# Nanobody substitutions against a DUF1257 domain-containing protein

The target was a DUF1257 domain-containing protein from a Deltaproteobacteria bacterium.

Target sequence: MSKIVTIQTEFRDGVVLKDTLESLGYRVEEEGENALSARKGRATLLTFRRRSSGTFETLVDIERSHNDTLDEIKQRYAMLKILEETEKAGFSCVKQEVDGERNLKLVVRKWQAA

Starting nanobody, numbered sequentially along the chain: QVQLQESGGGLVQAGDSLRLSCTTSGSVSSIYRTGWFRQAPGEEREFGASITRISITRYADSVKGRFTISRDNAKNTVYLQMNSLKAEDTAVYYCAAVTGYVALRLEDVDYWGQGTQVTVSS

Structure prediction before any mutation:
């Protein structure tokens, strides 16, 4: 029997969660509005299910997953939520770069055509 | 390795509607933002509209209210619905995409389609 661990997350936005996973190279399959599965390569599988509170929990087979994978997902999700909110407020990203620790940094400013 | 293929251009009358499609193939997961530029004869390519993978849209002032950009993620296709067409909308319409999160600006486009002609006669 595989060892399945349930980990609580603060993810509420399933659309952004899907985009997060896809941007990190996962193939994502949705099961309605309340569940996602994400695969990367042959061994990595993550399952996300929405709780009644509205946040997702992740079901992880600890024999098939890395500990720091979820941290990378959390970081990208947070960045994409910020990008979404800044674009809704009328800003757009004008520059992006990866620093020496592989962090993605975005510069935003008020959007103007041209 | 991303390829963009436009379709749906043609000759229409002023006041008509037309829908353009842009289908993305290849490394589609690398594309966050897709959109449309247009180029009238003798002019520079000008931004028309853009859409993100999470459906945030932007429009040039010249088309706002008349054009609608949308997407169908299952088909990797972005649409430009053009209503109330005017003679000044006559141009070659190019699908464009960027691989990062930067805005869709002419100098930042990573991938272009081949273009599709839209001609609006009076």
């Amino acid at each position: 029997m595989s060892k399945i661990v349930t980990i609580q997350t603060e993810f509420r936005d399933g659309v952004v969660l899907k985009d997060t996973l896809e941007s990190l190279g996962y193939r994502v399959e949705e099961e309605g509005e309340n569940a996602l599965s994400a695969r990367k390569g042959r061994a990595t599988l993550l399952t996300f299910r929405r709780r009644s509170s509205g946040t997702f929990e992740t079901l992880v087979d600890i024999e098939r997953s890395h500990n720091d994978t979820l941290d990378e997902i959390k970081q990208r999700y947070a960045m994409l939520k910020i990008l979404e909110e800044t674009e809704k407020a009328g800003f757009s990203c004008v520059k992006q770069e990866v620093d020496g620790e592989r962090n993605l940094k975005l510069v935003v400013r008020k959007w103007q055509a041209a | 390795q991303v390829q963009l293929q436009e379709s749906g251009g043609g000759l229409v009358q002023a006041g008509d509607s037309l829908r353009l499609s842009c289908t993305t193939s290849g490394s589609v997961s690398s594309i966050y933002r897709t959109g449309w530029f247009r180029q009238a004869p003798g002019e520079e390519r000008e931004f028309g509209a853009s859409i993100t993978r999470i459906s945030i849209t932007r429009y040039a002032d010249s088309v706002k209210g008349r054009f609608t950009i949308s997407r169908d993620n299952a088909k990797n296709t972005v649409y430009l619905q053009m209503n109330s067409l005017k003679a000044e909308d006559t141009a070659v319409y190019y699908c464009a995409a960027v691989t990062g999160y930067v805005a869709l600006r002419l100098e930042d486009v990573d991938y272009w389609g081949q273009g599709t002609q839209v001609t609006v006669s009076s």

All structures and binding effects here were computed, and only experiments could confirm them.

## Y101A

The first candidate, Y101A in the binder's CDR3, was predicted to impair binding severely. Y101 had rested against the target's helical M79, L80 and L83 and strand residue L104, while its backbone hydrogen-bonded to Q96. With alanine, the nanobody could not be placed reliably. A methyl group probably left too much of this hydrophobic patch uncovered.

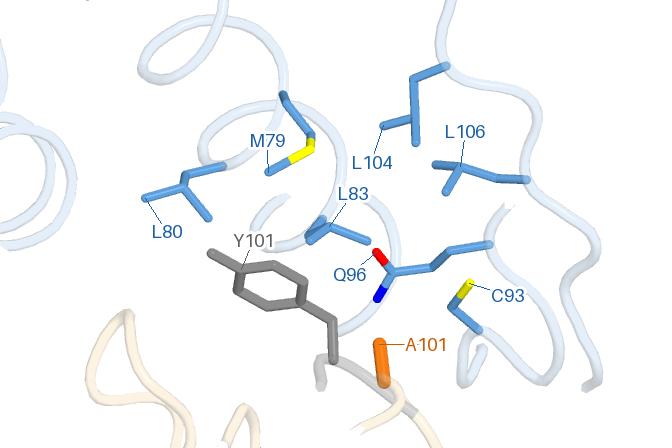
Y101A near target M79, L80, L83 and L104, with the old side chain gray, the new one orange and target residues blue. Dashes in these pictures mark polar contacts in a single prediction; only those that persist from model to model count as bonds in the text.

## A103M

A103M, also in CDR3, was superior by the score. Alanine had contributed a backbone-to-backbone hydrogen bond with target C93. Methionine kept it and added side-chain contact with target S92 and W111, plausibly because a long, flexible, nonpolar chain can settle against a tryptophan ring.

Elsewhere, binder R105 gained packing against target V94, while binder I54, I56 and Y101 lost touch with D19, E84 and M79, respectively. This candidate became the parent sequence.

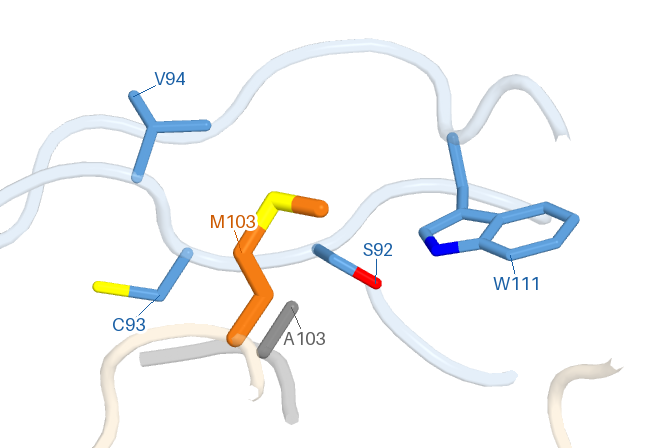
A103M beside target S92, C93, V94 and W111.

## Y59H

With Y59H in CDR2, predicted binding was essentially unchanged. Tyrosine and histidine both only grazed target W111 and A113, so exchanging the rings had little to act on. The parent sequence kept Y59.

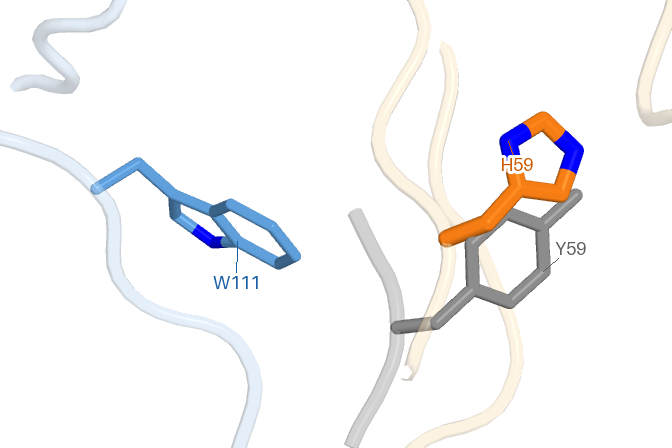
Y59H with target W111.

## Y101D

The modelled interaction got far weaker with Y101D in CDR3. In the parent sequence, the tyrosine lay among target L80, L83, L104 and L106, and the aspartate candidate had no dependable binding arrangement. Aspartate is short and charged, so it would likely cover little of these leucines and be costly to strip of water.

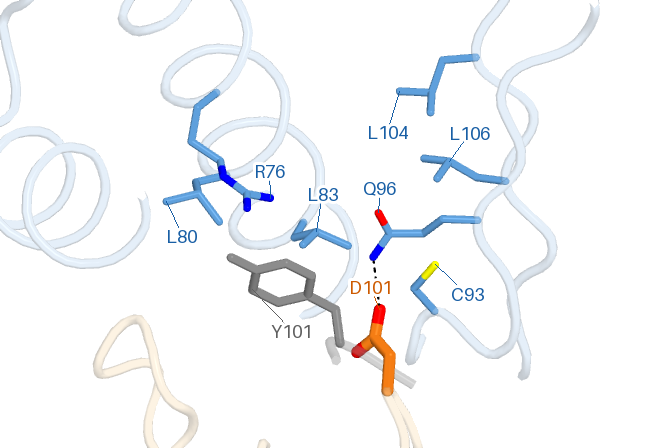
Y101D among target L80, L83, L104 and L106.

## Y101I

Y101I was also much less likely to bind, by the model. Isoleucine offered nonpolar surface to the same target leucines, yet the complex could not be modelled with confidence. Hydrophobicity alone was apparently insufficient: a short, branched side chain lacks the reach and flat face of tyrosine.

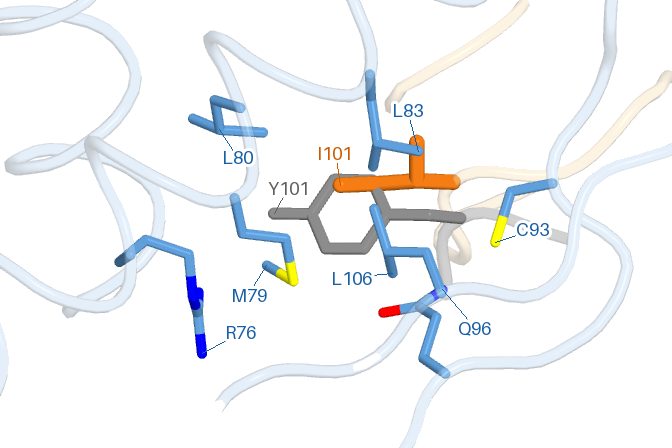
Y101I near target M79, L80, L83 and L106.

## G100N

G100N in CDR3 scored about level with the parent sequence. Glycine had only brushed target Q96, whereas asparagine lay against it. The extra contact brought no evident benefit, perhaps because it was offset by the loss of glycine's backbone freedom. The substitution was not kept.

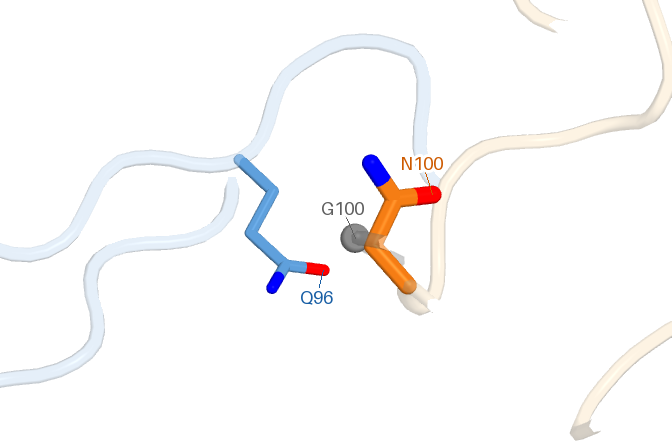
G100N next to target Q96.

## I54L

I54L in CDR2 was expected to enhance affinity. Isoleucine had touched only target E84 in the parent sequence. Leucine held that contact and reached V15, V16 and D19 on another helical stretch, while binder I56 regained its contact with E84.

The two side chains are isomers, which points to shape as the cause. Leucine branches farther from the backbone and may have spanned the space between the helices better. L54 was carried forward.

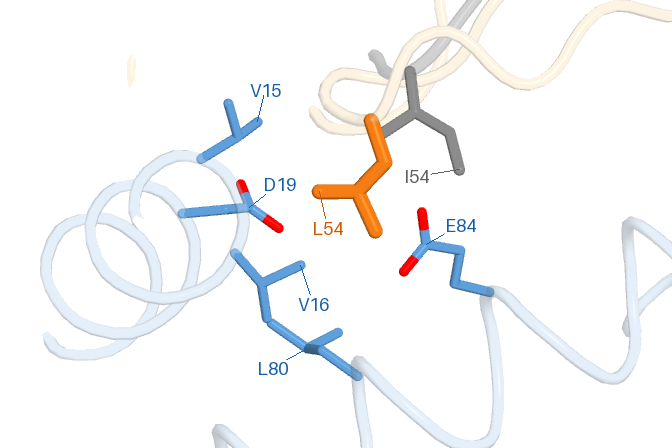
I54L with target V15, V16, D19 and E84.

## R33Y

The CDR1 substitution R33Y was predicted to improve binding. Arginine had formed a salt bridge with target E87, and tyrosine replaced it with a hydrogen bond to the same glutamate. That exchange does not by itself explain the gain, although a neutral, more rigid donor may be cheaper to desolvate and hold in place. Y33 joined the parent sequence.

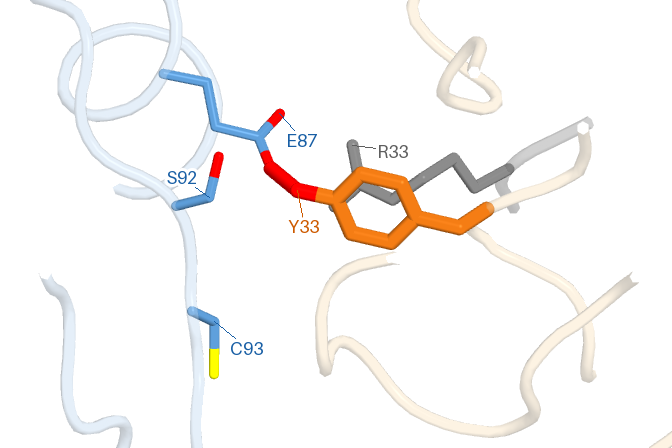
R33Y near target E87, S92 and C93.

## Y32Q

Y32Q in CDR1 proved far inferior by the score. Y32 had leaned on target L83, part of the patch also covered by binder Y101. The glutamine candidate gave no trustworthy model of the complex. A flexible polar amide was probably a poor replacement for a broad ring against leucine.

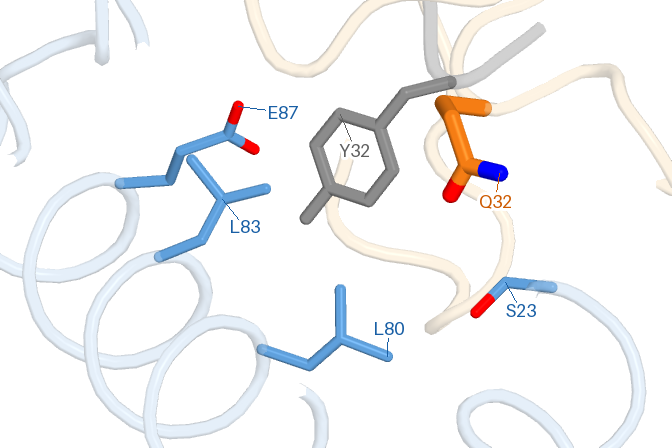
Y32Q with target S23, L80, L83 and E87.

## Y32L

Y32L was likewise expected to reduce affinity sharply. Leucine could in principle have made a nonpolar contact with target L83, but the nanobody's placement was again uncertain. Taken with glutamine, this suggested that the tyrosine's size or aromatic shape mattered, and Y32 stayed.

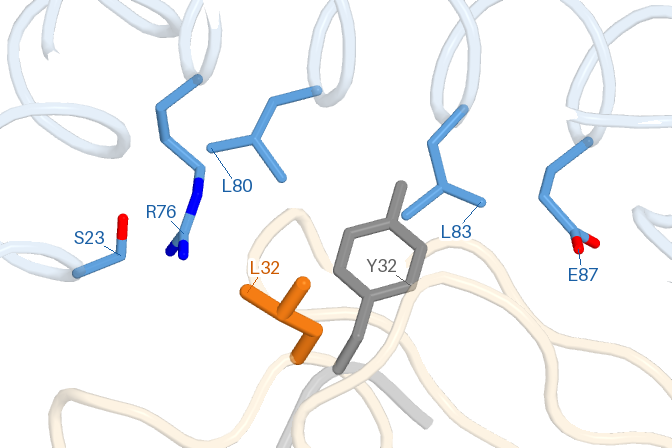
Y32L near target L80, L83 and E87.

## Y33E

Binding was predicted to suffer badly from Y33E in CDR1. The tyrosine had hydrogen-bonded to target E87, and no reliable complex emerged with glutamate. Both arginine and tyrosine can donate a hydrogen bond to a carboxylate, whereas a second carboxylate would be expected to repel it.

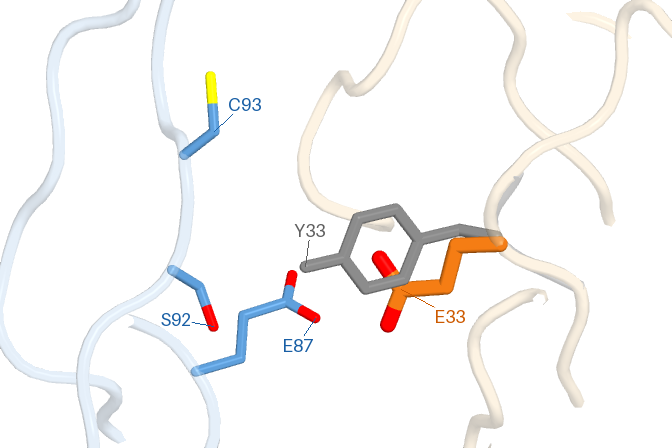
Y33E, overlaid on the earlier design's pose, beside target E87, S92 and C93.

## Y101L

The CDR3 candidate Y101L was far less likely to bind, by the model. Tyrosine had been covering target M79, L80, L83 and L104, and leucine left the binding mode unresolved. Since alanine, aspartate and isoleucine had fared similarly, the simplest inference was that this patch called for a large, flat ring.

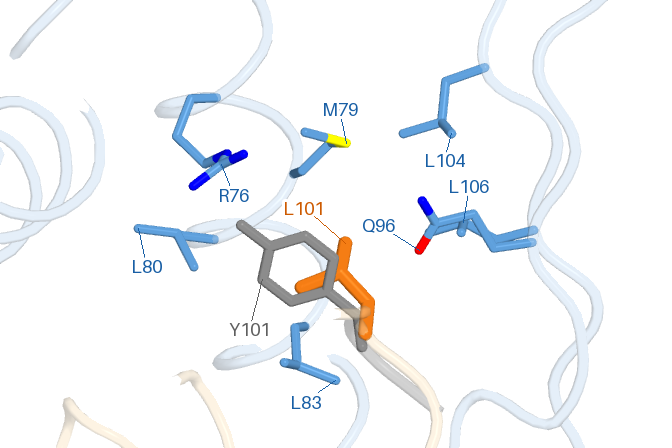
Y101L among target M79, L80, L83 and L104.

## R58Y

R58Y in CDR2 made the modelled interaction much weaker. Arginine had hydrogen-bonded to the backbone of target E87 and F91 and to S92, while lying against W111. Tyrosine preserved the F91 bond and touched S92 and W111, but lost the bonds to E87 and S92.

A new contact between binder S29 and target E22 did not compensate. A hydroxyl probably could not replace the branched guanidinium group, which donates hydrogen bonds in several directions.

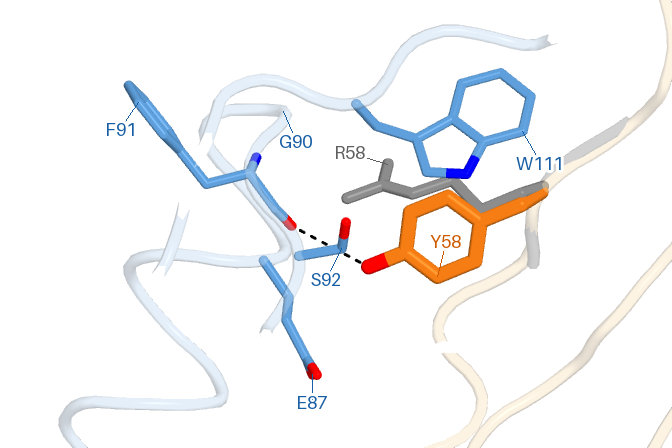
R58Y with target E87, F91, S92 and W111.

## Y59H in the updated parent sequence

Applied to a parent sequence that now contained L54 and Y33, Y59H was superior by the score and was kept. Tyrosine had skimmed target W111 and A113, and histidine skimmed only W111, so its own contacts did not explain the result.

Nearby, binder T52 gained contact with target E87, and binder R58 with G90. The effect may have been an indirect adjustment of CDR2. Given the earlier neutral result, it may also have depended on the intervening substitutions.

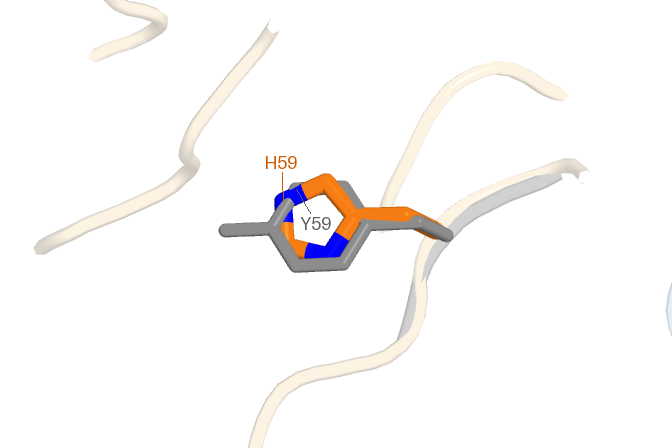
Y59H, with no target residue close enough to be drawn.

## L54F

L54F in CDR2 was predicted to impair binding. Phenylalanine retained leucine's contacts with target V16, D19 and E84 and added V15. Binder S29 also reached E22, and binder Y32 touched and hydrogen-bonded to E87.

However, binder Y33 and T52 lost their packing against E87, and binder R58 lost the salt bridge it now had with that residue. The bulkier ring may have shifted the nanobody enough to disturb this network, so L54 remained.

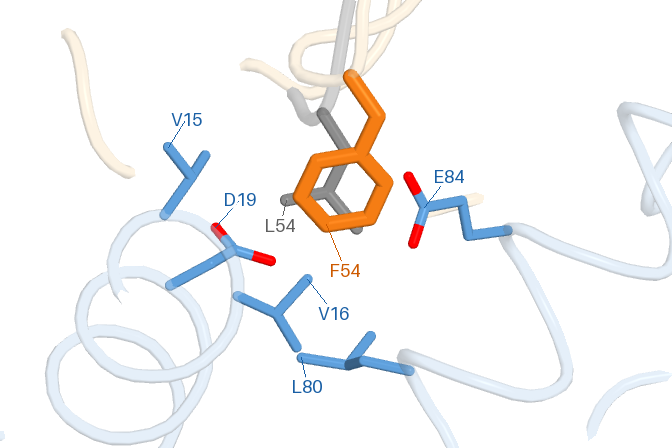
L54F beside target V15, V16, D19 and E84.

## R105N

A large drop in affinity was expected for R105N in CDR3. Arginine had lain against target V94 and hydrogen-bonded to its backbone. The asparagine candidate could not be positioned with any certainty. Asparagine can donate hydrogen bonds too, but it was probably too short to reach the strand or cover the valine.

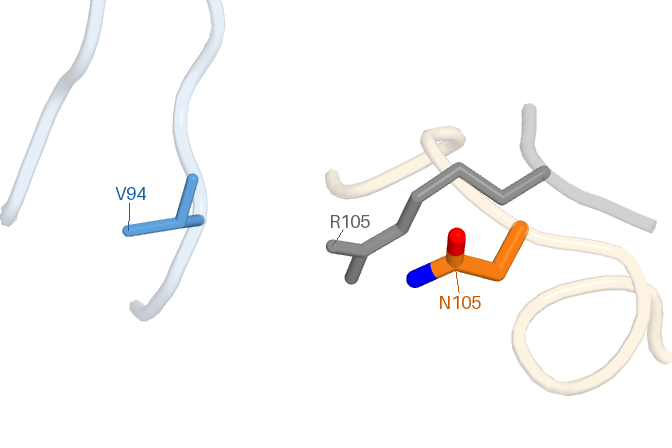
R105N with target V94.

## R58L

R58L in CDR2 scored far below the parent sequence. Arginine had been supplying the salt bridge to target E87, hydrogen bonds to S92 and the E87 and F91 backbone, and contact with G90 and W111. Leucine yielded no credible complex, consistent with a side chain unable to make any of those polar interactions.

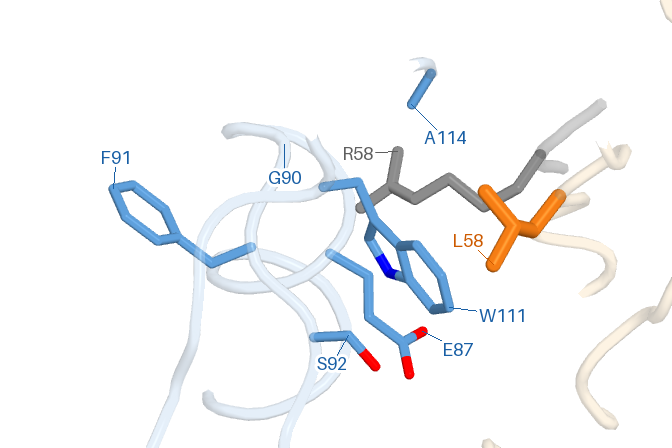
R58L near target E87, G90, F91, S92 and W111.

## R58Q

With R58Q, the modelled interaction again became far weaker. Glutamine hydrogen-bonded to target S92 and W111 and rested against W111, but lacked arginine's salt bridge and its bonds to the E87 and F91 backbone. Binder Y32 picked up packing and a hydrogen bond with E87, while binder Y33 and T52 lost their packing there.

Aromatic, aliphatic and neutral polar replacements had all been inferior. Position 58 seemed to need arginine's combination of length, charge and hydrogen-bond donors.

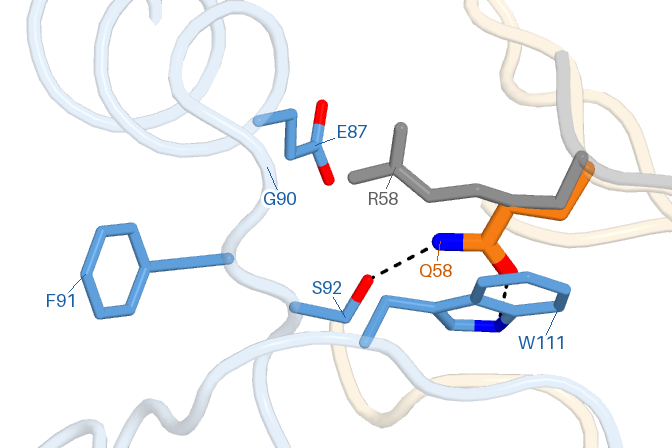
R58Q with target E87, F91, S92 and W111.

## I56K

I56K in CDR2 was predicted to impair binding heavily. Isoleucine had sat against target E87 and K88, presumably on the nonpolar stems of their side chains. The lysine candidate had no well-defined placement. Although glutamates were nearby, lysine may have been repelled by K88 and given up a compact hydrophobic fit. The parent sequence kept I56.

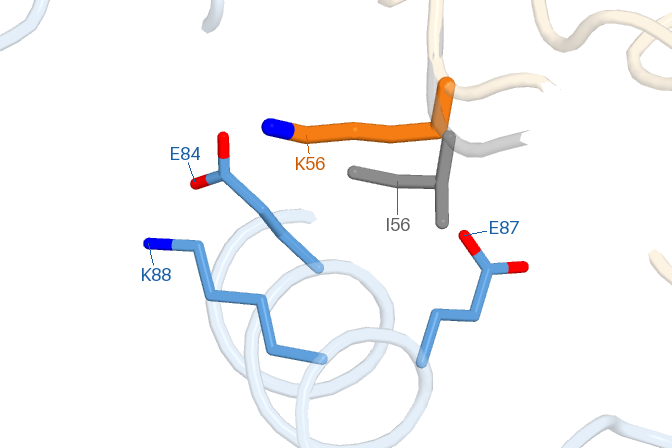
I56K beside target E84, E87 and K88.

## The resulting design

The best design combined R33Y, I54L, Y59H and A103M. It was far superior to the starting nanobody by the score, and its interface was predicted with confidence.

Final sequence: QVQLQESGGGLVQAGDSLRLSCTTSGSVSSIYYTGWFRQAPGEEREFGASITRLSITRHADSVKGRFTISRDNAKNTVYLQMNSLKAEDTAVYYCAAVTGYVMLRLEDVDYWGQGTQVTVSS

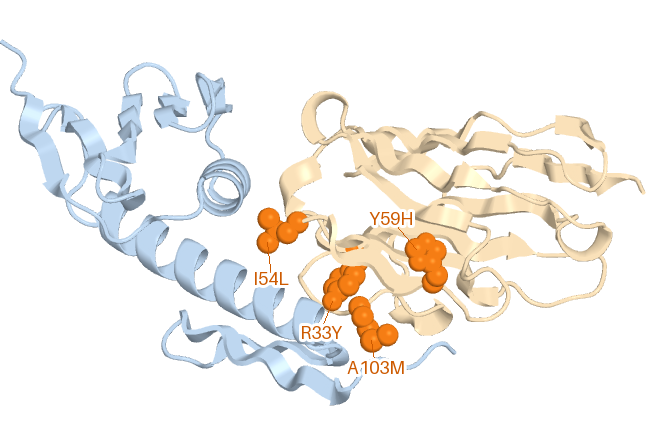
The final complex, with the target pale blue, the binder pale orange and the side chains that differ from the start shown as orange spheres.

## What the predictions favored against this target

On the target's hydrophobic patch, the predictions favored tyrosines: binder Y101 over M79, L80, L83 and L104, and binder Y32 against L83. Around target E87, they favored hydrogen-bond donors, with binder Y33 on the glutamate and binder R58 linking it to F91 and S92. Along the target strand, they favored methionine at binder position 103, bonded to the C93 backbone and reaching W111, and a long arginine at 105 against V94.

Medium-sized aliphatic side chains suited the helical surface, with binder L54 against target V16, D19 and E84, and binder I56 against E87 and K88. Histidine at 59 helped only in the later background. Binder F47, R53 and V102 contacted target W111, D19 and the V94–Q96 stretch, respectively, but were never varied.

The predictions argued against smaller, nonaromatic residues at binder positions 32 and 101, a negative charge at 33, a bulky ring at 54, lysine at 56, and giving up either R58 or R105.